Interviewer: The target is a helix-turn-helix transcriptional regulator from Auritidibacter.

Target sequence: MNINTERAIAKKIQQLRLTRGWTYQALADRMKEAGHHIDPSGIHKTEKAGRRITVNELIGYTRAFDIRVTQLLGEPETPQEIAKHQNHKNLERLRHIAETAQHLYTQALQDTIGEQP

Starting nanobody, numbered sequentially: QVQLVESGGGLVQAGASLRLSCAASGSLSSDDIHEMGWYRQAPGKQRELVAAIGGYRGTTNYADSVKGRFTISRDRAKNMVYLQMNSLKPEDTAVYYCNFIYDEYGNVVDSWGQGTQVTVSS

Predicted structure:
């Protein structure tokens, strides 16, 4: 892996840890349970100080977070890719609003045993 | 960003059961989901994890106070998560929040529901 890829993986590891409210110790404990030893200071250095990530550690992180390796390897998108996805996502959002409304209506109908014309 | 809609809360007597549901709005691939979970916050207390289920293997994690009584499950096709709450106690009274952790444009983000009140009377 080149240095940009390792920095992107390190950022994602930090995001995953923080969104779950985990300390460095908590993540190190889960890594150890998965058979992949790393001290809490090693995780801190990975996130903050450019410590290299071994293949074994990468697998340990995927087991600790219960995610696929591909979910750690994703690269940040370019501004053009983001704009393209935002346009597509606006259309998908509109479709989902309709589907969610239909789902909620169906639940309400089932609760009332209502007649339909 | 994904919006979450919770349902199934209410007022019940101790010993009763409730089933909470959470639906994600928007087009979210199950391959992008890292974790789904339920958290709760009682008045004057910090929000705490109740139960979580992993996005890949479906590994579950429960708070000690709810083990054996609560069950988290998911519907991968509908991107829904459920919390079956059995043998409810007054101590379970709280606002329950649904949380999804997922990928969006190469970043890990999360979304929270608005919360649903669960009240257990003695």
């Amino acid at each position: 892996m080149n240095i940009n890829t390792e920095r992107a993986i390190a950022k994602k590891i930090q995001q995953l840890r923080l969104t779950r409210g985990w300390t460095y110790q908590a993540l190190a404990d889960r890594m150890k349970e998965a058979g992949h030893h790393i001290d809490p200071s090693g995780i801190h250095k990975t996130e903050k100080a450019g410590r290299r990530i071994t293949v074994n550690e990468l697998i340990g992180y995927t087991r600790a977070f219960d995610i696929r390796v591909t979910q750690l390897l994703g690269e940040p998108e370019t501004p053009q890719e983001i704009a393209k996805h935002q346009n597509h996502k606006n259309l998908e959002r509109l479709r989902h609003i309709a589907e969610t409304a239909q789902h909620l209506y169906t639940q309400a109908l089932q609760d009332t045993i209502g007649e339909q014309p | 960003q994904v919006q979450l809609v919770e349902s199934g809360g209410g007022l019940v007597q101790a010993g009763a059961s409730l089933r909470l549901s959470c639906a994600a709005s928007g087009s979210l691939s199950s391959d992008d989901i890292h974790e789904m979970g339920w958290y709760r916050q009682a008045p004057g207390k910090q929000r705490e994890l109740v139960a979580a289920i992993g996005g890949y293997r479906g590994t579950t994690n429960y708070a000690d106070s709810v083990k054996g009584r609560f069950t988290i499950s998911r519907d991968r096709a509908k991107n829904m998560v459920y919390l079956q709450m059995n043998s409810l106690k007054p101590e379970d009274t709280a606002v329950y929040y649904c949380n999804f952790i997922y990928d969006e444009y190469g970043n890990v983000v999360d979304s929270w529901g608005q919360g649903t009140q669960v009240t257990v009377s003695s």

Designer: All structures and binding outcomes here are computed predictions, not measurements.

Interviewer: What does D31Y/R57F do?

Designer: It is predicted to be harmful. Neither the starting nanobody nor this CDR1 and CDR2 variant docks convincingly, so contacts cannot explain the difference. The start remains the parent sequence.

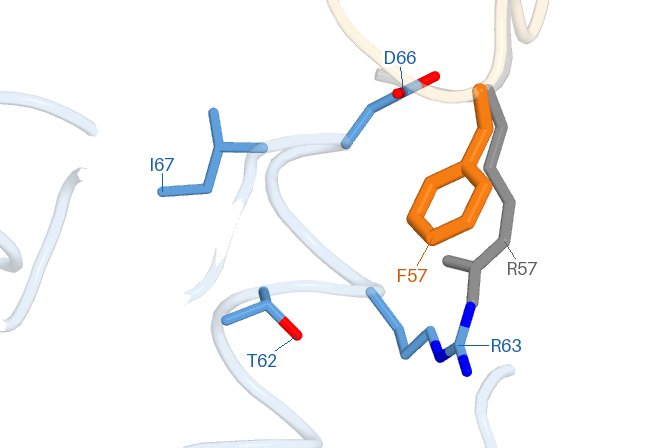
R57F near target T62, R63, D66 and I67, with the old binder laid onto the new pose (old side chain gray, new orange, target blue). These views use one predicted model apiece and draw its polar contacts as dashes; only those that persist from model to model count as bonds in the text.

Interviewer: And H34L, in CDR1?

Designer: This is expected to enhance affinity, and it is carried forward. A credible pose appears, with L34 against target L16, I67 and Q71 and a backbone hydrogen bond to R20. Leucine probably suits this largely hydrophobic patch better than polar histidine.

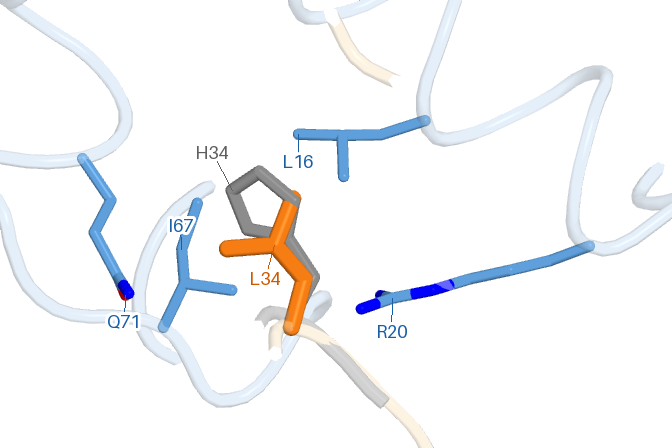
H34L with target L16, R20, I67 and Q71.

Interviewer: How does G54L fare?

Designer: It should reduce affinity, by the predictions, and is dropped. G54 in CDR2 only grazes target D66, yet leucine leaves the docking uncertain. The loop may need glycine's small size or flexibility.

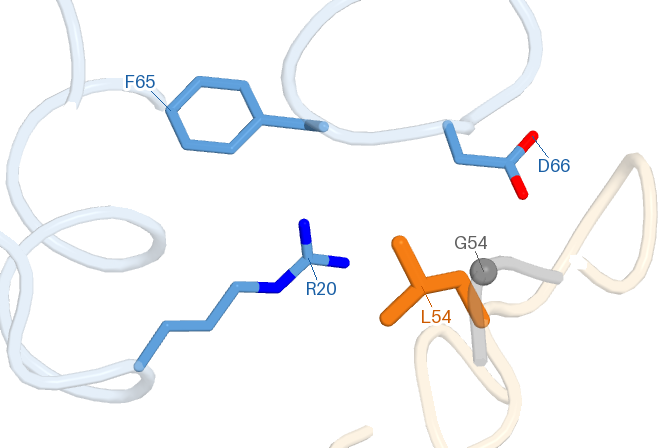
G54L with target R20, F65 and D66.

Interviewer: What about G58F/I101F?

Designer: The pair is predicted to be very harmful. In the parent sequence, G58 makes a backbone hydrogen bond to target D66, and I101 in CDR3 rests on T19. No reliable pose survives, perhaps because one or both rings crowd the interface.

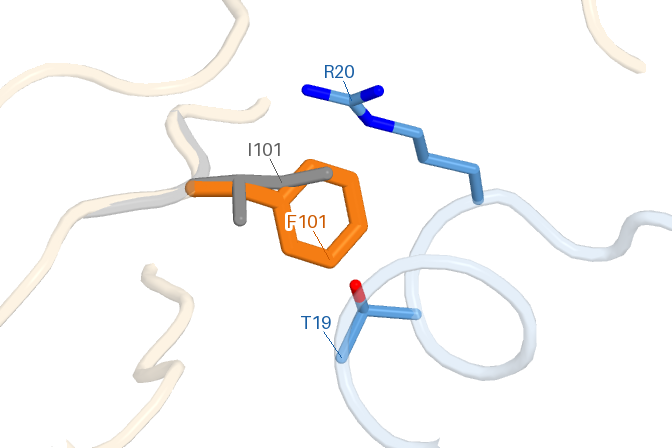
I101F laid onto the earlier pose, with target T19 and R20.

Interviewer: And R57E/Y105H/G106V?

Designer: A large loss of affinity is expected, and the pose becomes uncertain. Binder R57 lies against target D66, which glutamate might repel. Y105 bonds backbone to backbone with target E77 and packs against E77, I82 and H85, while G106 makes a backbone hydrogen bond to K12. Any of these changes could be responsible.

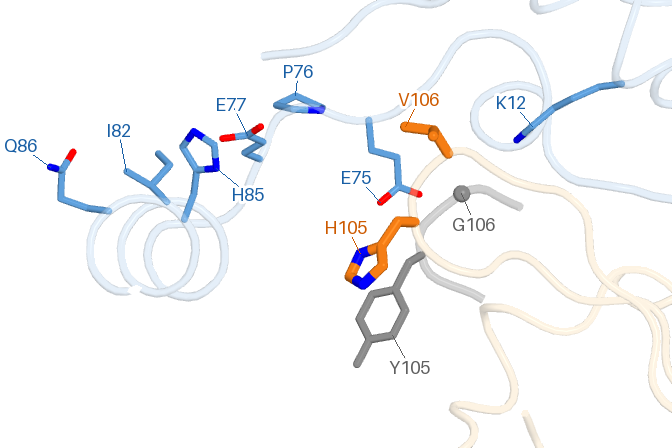
Y105H/G106V with target K12, E77, I82 and H85.

Interviewer: What happens with G54S/R57E?

Designer: This too is predicted to be very harmful, with no dependable pose. Binder R57 is near target R63, a like charge, but also touches acidic D66, where glutamate may be unwelcome. Losing G54 could matter too, so the cause is unresolved.

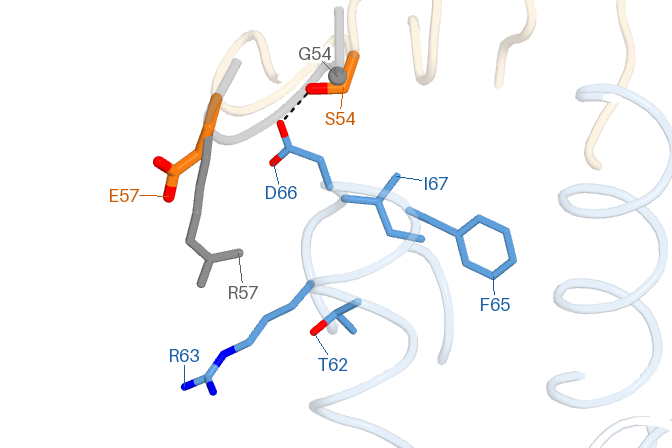
G54S/R57E with target R63, F65 and D66.

Interviewer: Then Y56T/G106T/V108S?

Designer: It is expected to reduce affinity sharply. Binder Y56 covers the target loop D66, I67 and R68, V108 lies on helical K12, Q15 and L16, and G106 bonds to K12. The variant has no clear pose, plausibly because smaller polar residues give up packing or threonine constrains CDR3. The parent sequence still carries only H34L.

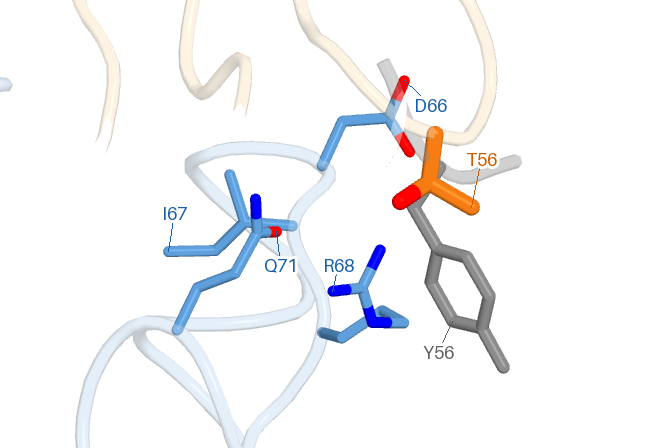
Y56T with target D66, I67, R68 and Q71.

Interviewer: What does T59P/N107S bring?

Designer: The pair is predicted to be helpful and joins the parent sequence. P59 gives up threonine's hydrogen bonds to target D66 but still packs there. Binder G55 gains a backbone hydrogen bond to D66, Y56 changes how it bonds there, and R57 is no longer close to target R63. Proline may set the shape of CDR2, though S107, which only brushes target P76, could contribute.

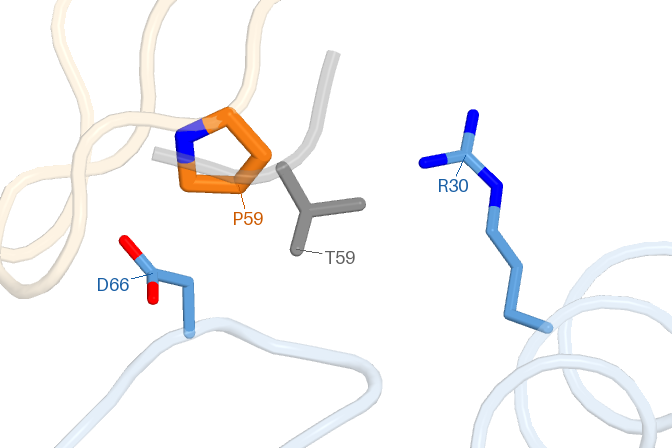
T59P with target R30 and D66.

Interviewer: And Y56L/Y102W?

Designer: Affinity is expected to rise, so both are kept. L56 preserves tyrosine's contacts with target D66, I67 and R68, and position 102 makes no lasting contact with either residue. Binder R57 gains a salt bridge to D66, and D31 a backbone hydrogen bond to R68, so the benefit may be indirect.

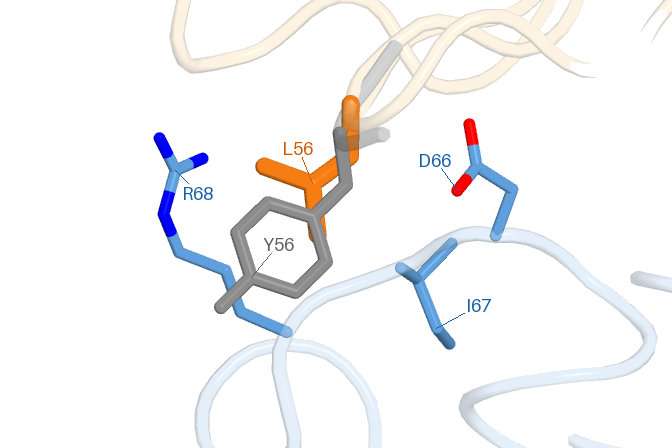
Y56L with target D66, I67 and R68.

Interviewer: What about E104Y, in CDR3?

Designer: It is predicted to be harmful and is set aside. E104 has no stable contact, and tyrosine merely skims target H88. Binder D103 gains a salt bridge to target K12, but Y105 loses its packing and backbone bond with E77, and D31 its backbone bond to R68. Those losses seem to outweigh the gain.

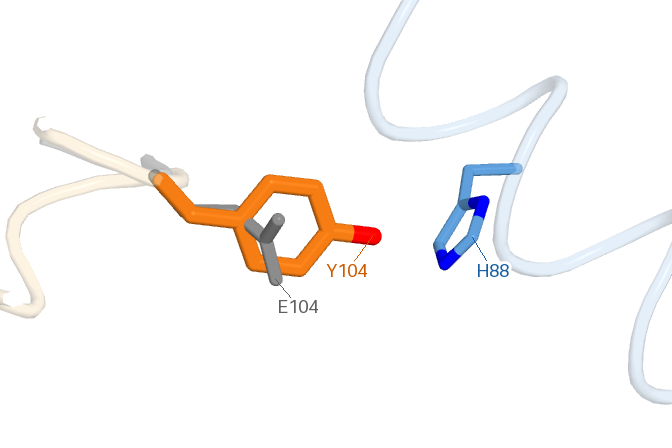
E104Y with target H88.

Interviewer: And E35G, in CDR1?

Designer: This is expected to enhance affinity and enters the parent sequence. Glutamate packs against target R20 and forms a salt bridge with it, whereas glycine hardly reaches it. Neighboring L34 gains packing on target Q71, so removing the side chain may let CDR1 settle better. A salt bridge is not always worth preserving.

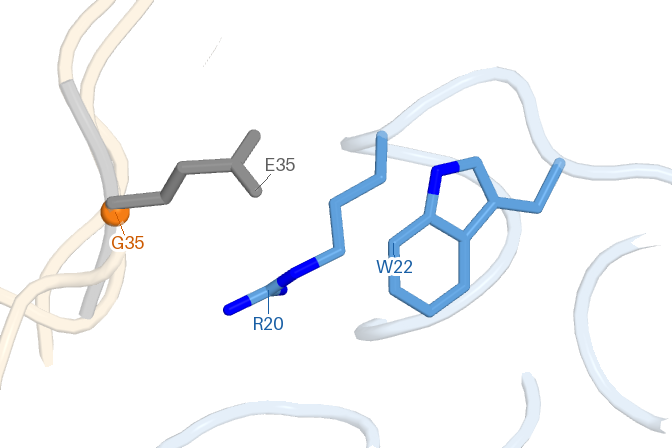
E35G with target R20 and W22.

Interviewer: How does D32A/L56Q/Y105F compare?

Designer: It is predicted to be very harmful and is discarded. Position 32 stays marginal beside target Q71, and Q56 keeps the packing on D66, I67 and R68. F105 retains target H85 but loses E77 and I82, and binder D31 loses its salt bridge to R68. Tyrosine's hydroxyl may help seat the ring, though its effect is not isolated.

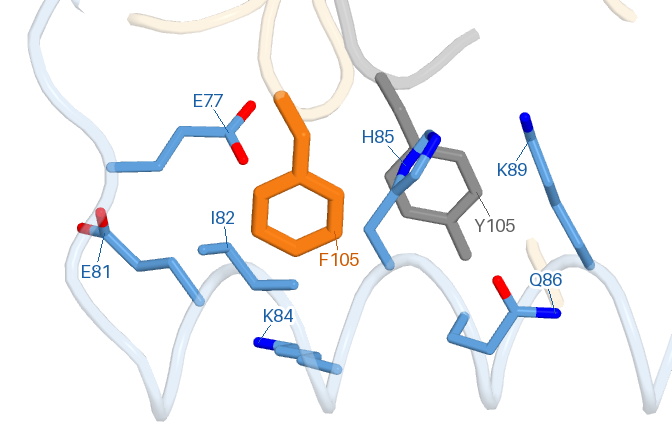
Y105F with target E77, I82 and H85.

Interviewer: What if L56Y restores the tyrosine?

Designer: That is predicted to be harmless, with no real gain, so leucine stays. Y56 covers the same target loop and adds a backbone-to-backbone bond with D66, while binder R57 loses its salt bridge there. The exchange looks even, which hints that W102 mattered in the earlier pair.

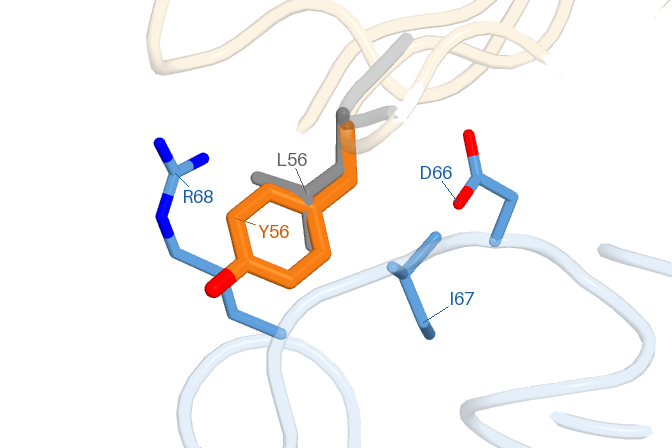
L56Y with target D66, I67 and R68.

Interviewer: And L56Y/S107W/V109K?

Designer: Together they are expected to enhance affinity, and all are carried forward. Y56 makes the same exchange that was neutral alone, pointing to the CDR3 substitutions. Where serine only brushed target P76, W107 packs against it and hydrogen-bonds to the backbone of E77. Aromatic rings sit well on proline, so tryptophan is the likelier contributor, although K109, with no persistent contact, cannot be excluded.

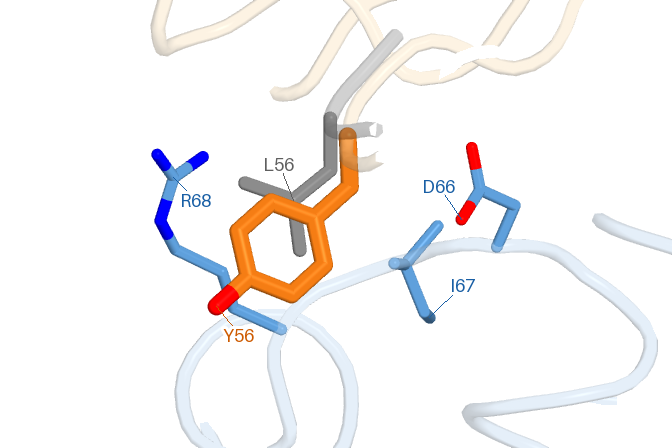
L56Y with target D66, I67 and R68.

Interviewer: What does V108L do?

Designer: Predicted affinity falls, so valine stays. Leucine keeps target Q15 and L16 but loses K12, and binder I101 comes off R20. Compact valine probably fits this helix face better than a longer side chain.

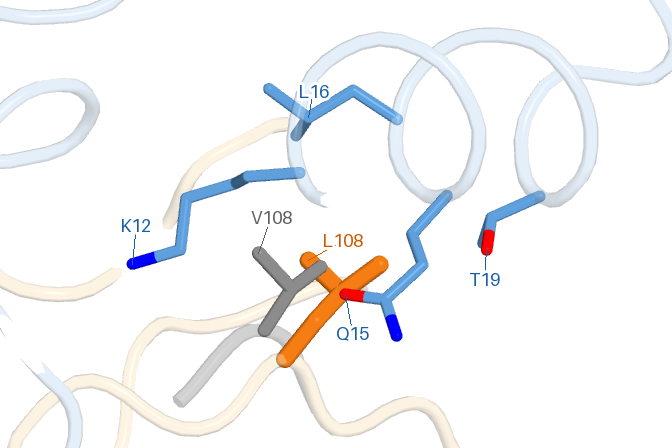
V108L with target K12, Q15, L16 and T19.

Interviewer: And G54R/Y105K?

Designer: The pair is predicted to be very harmful, leaving no trustworthy pose. It adds bulk at binder G54, near target D66, and removes the ring lying on target E77, I82 and H85. Positive charge near those acidic residues apparently does not compensate.

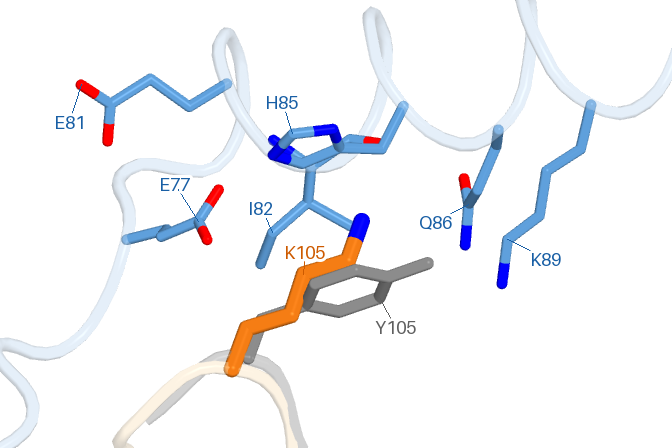
Y105K laid onto the earlier pose, with target E77, I82 and H85.

Interviewer: What about N61Y?

Designer: It is expected to reduce affinity greatly. N61 in CDR2 hydrogen-bonds to target R30, on a helix, and with tyrosine the docking becomes uncertain. The ring may be too large for a site that suits a short amide.

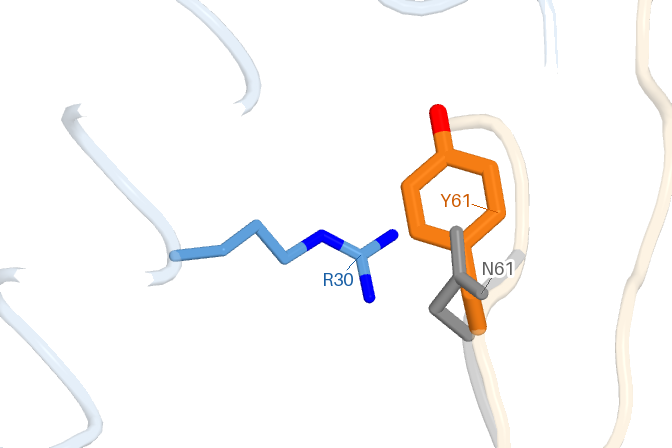
N61Y laid onto the earlier pose, with target R30.

Interviewer: How does G55L/I101V/W107F fare?

Designer: It is predicted to be very harmful. L55 keeps the backbone bond to target D66, but V101 loses R20, and F107, lacking tryptophan's ring NH, stays on P76 without bonding to E77. Binder Y56 also loses its backbone-to-backbone bond with D66. New contacts with target K12, L16 and T19 seem insufficient, and no single substitution can be blamed.

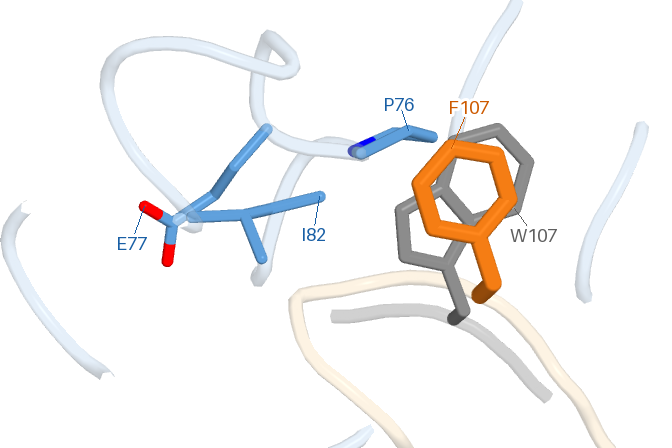
W107F with target P76, E77 and I82.

Interviewer: And G55R?

Designer: A steep drop in affinity is expected, so glycine stays. G55 bonds to target D66 through its backbone, and arginine leaves no convincing pose. It may strain the loop or be repelled by target R68.

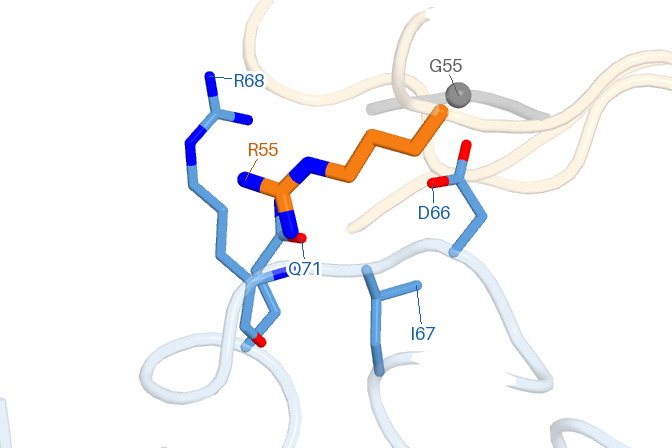
G55R laid onto the earlier pose, with target D66, I67, R68 and Q71.

Interviewer: Which design is best overall?

Designer: The one carrying H34L/E35G/T59P/Y102W/N107W/V109K. Its predicted affinity is far better than the start's, and its modelled interface is confident.

Final sequence: QVQLVESGGGLVQAGASLRLSCAASGSLSSDDILGMGWYRQAPGKQRELVAAIGGYRGPTNYADSVKGRFTISRDRAKNMVYLQMNSLKPEDTAVYYCNFIWDEYGWVKDSWGQGTQVTVSS

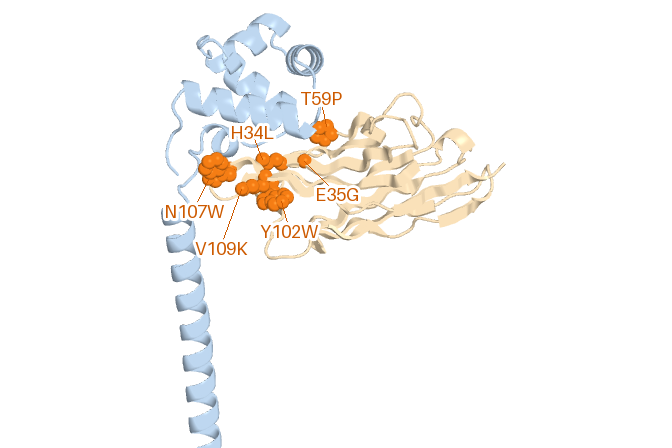
The final complex, target pale blue and binder pale orange, with side chains that differ from the start as orange spheres.

Interviewer: What does this target want from a binder?

Designer: The predictions favor a CDR2 that holds target D66 through backbone hydrogen bonds from positions 55 to 58, with tyrosine or leucine at 56, proline at 59 and a short amide at 61 for target R30. In CDR1, they favor acidic D31 facing target R68, leucine at 34 against I67 and Q71, and glycine at 35. In CDR3, they favor I101 on target T19 and R20, G106 beside K12, compact V108 on K12, Q15 and L16, and the aromatics Y105 and W107 along P76, E77, I82 and H85.

They disfavor bulk at binder positions 54, 55 and 61, tyrosine at 104 and leucine at 108. Glutamate at 57 and replacing Y105 or W107 also look unfavorable, though that evidence comes only from combined substitutions.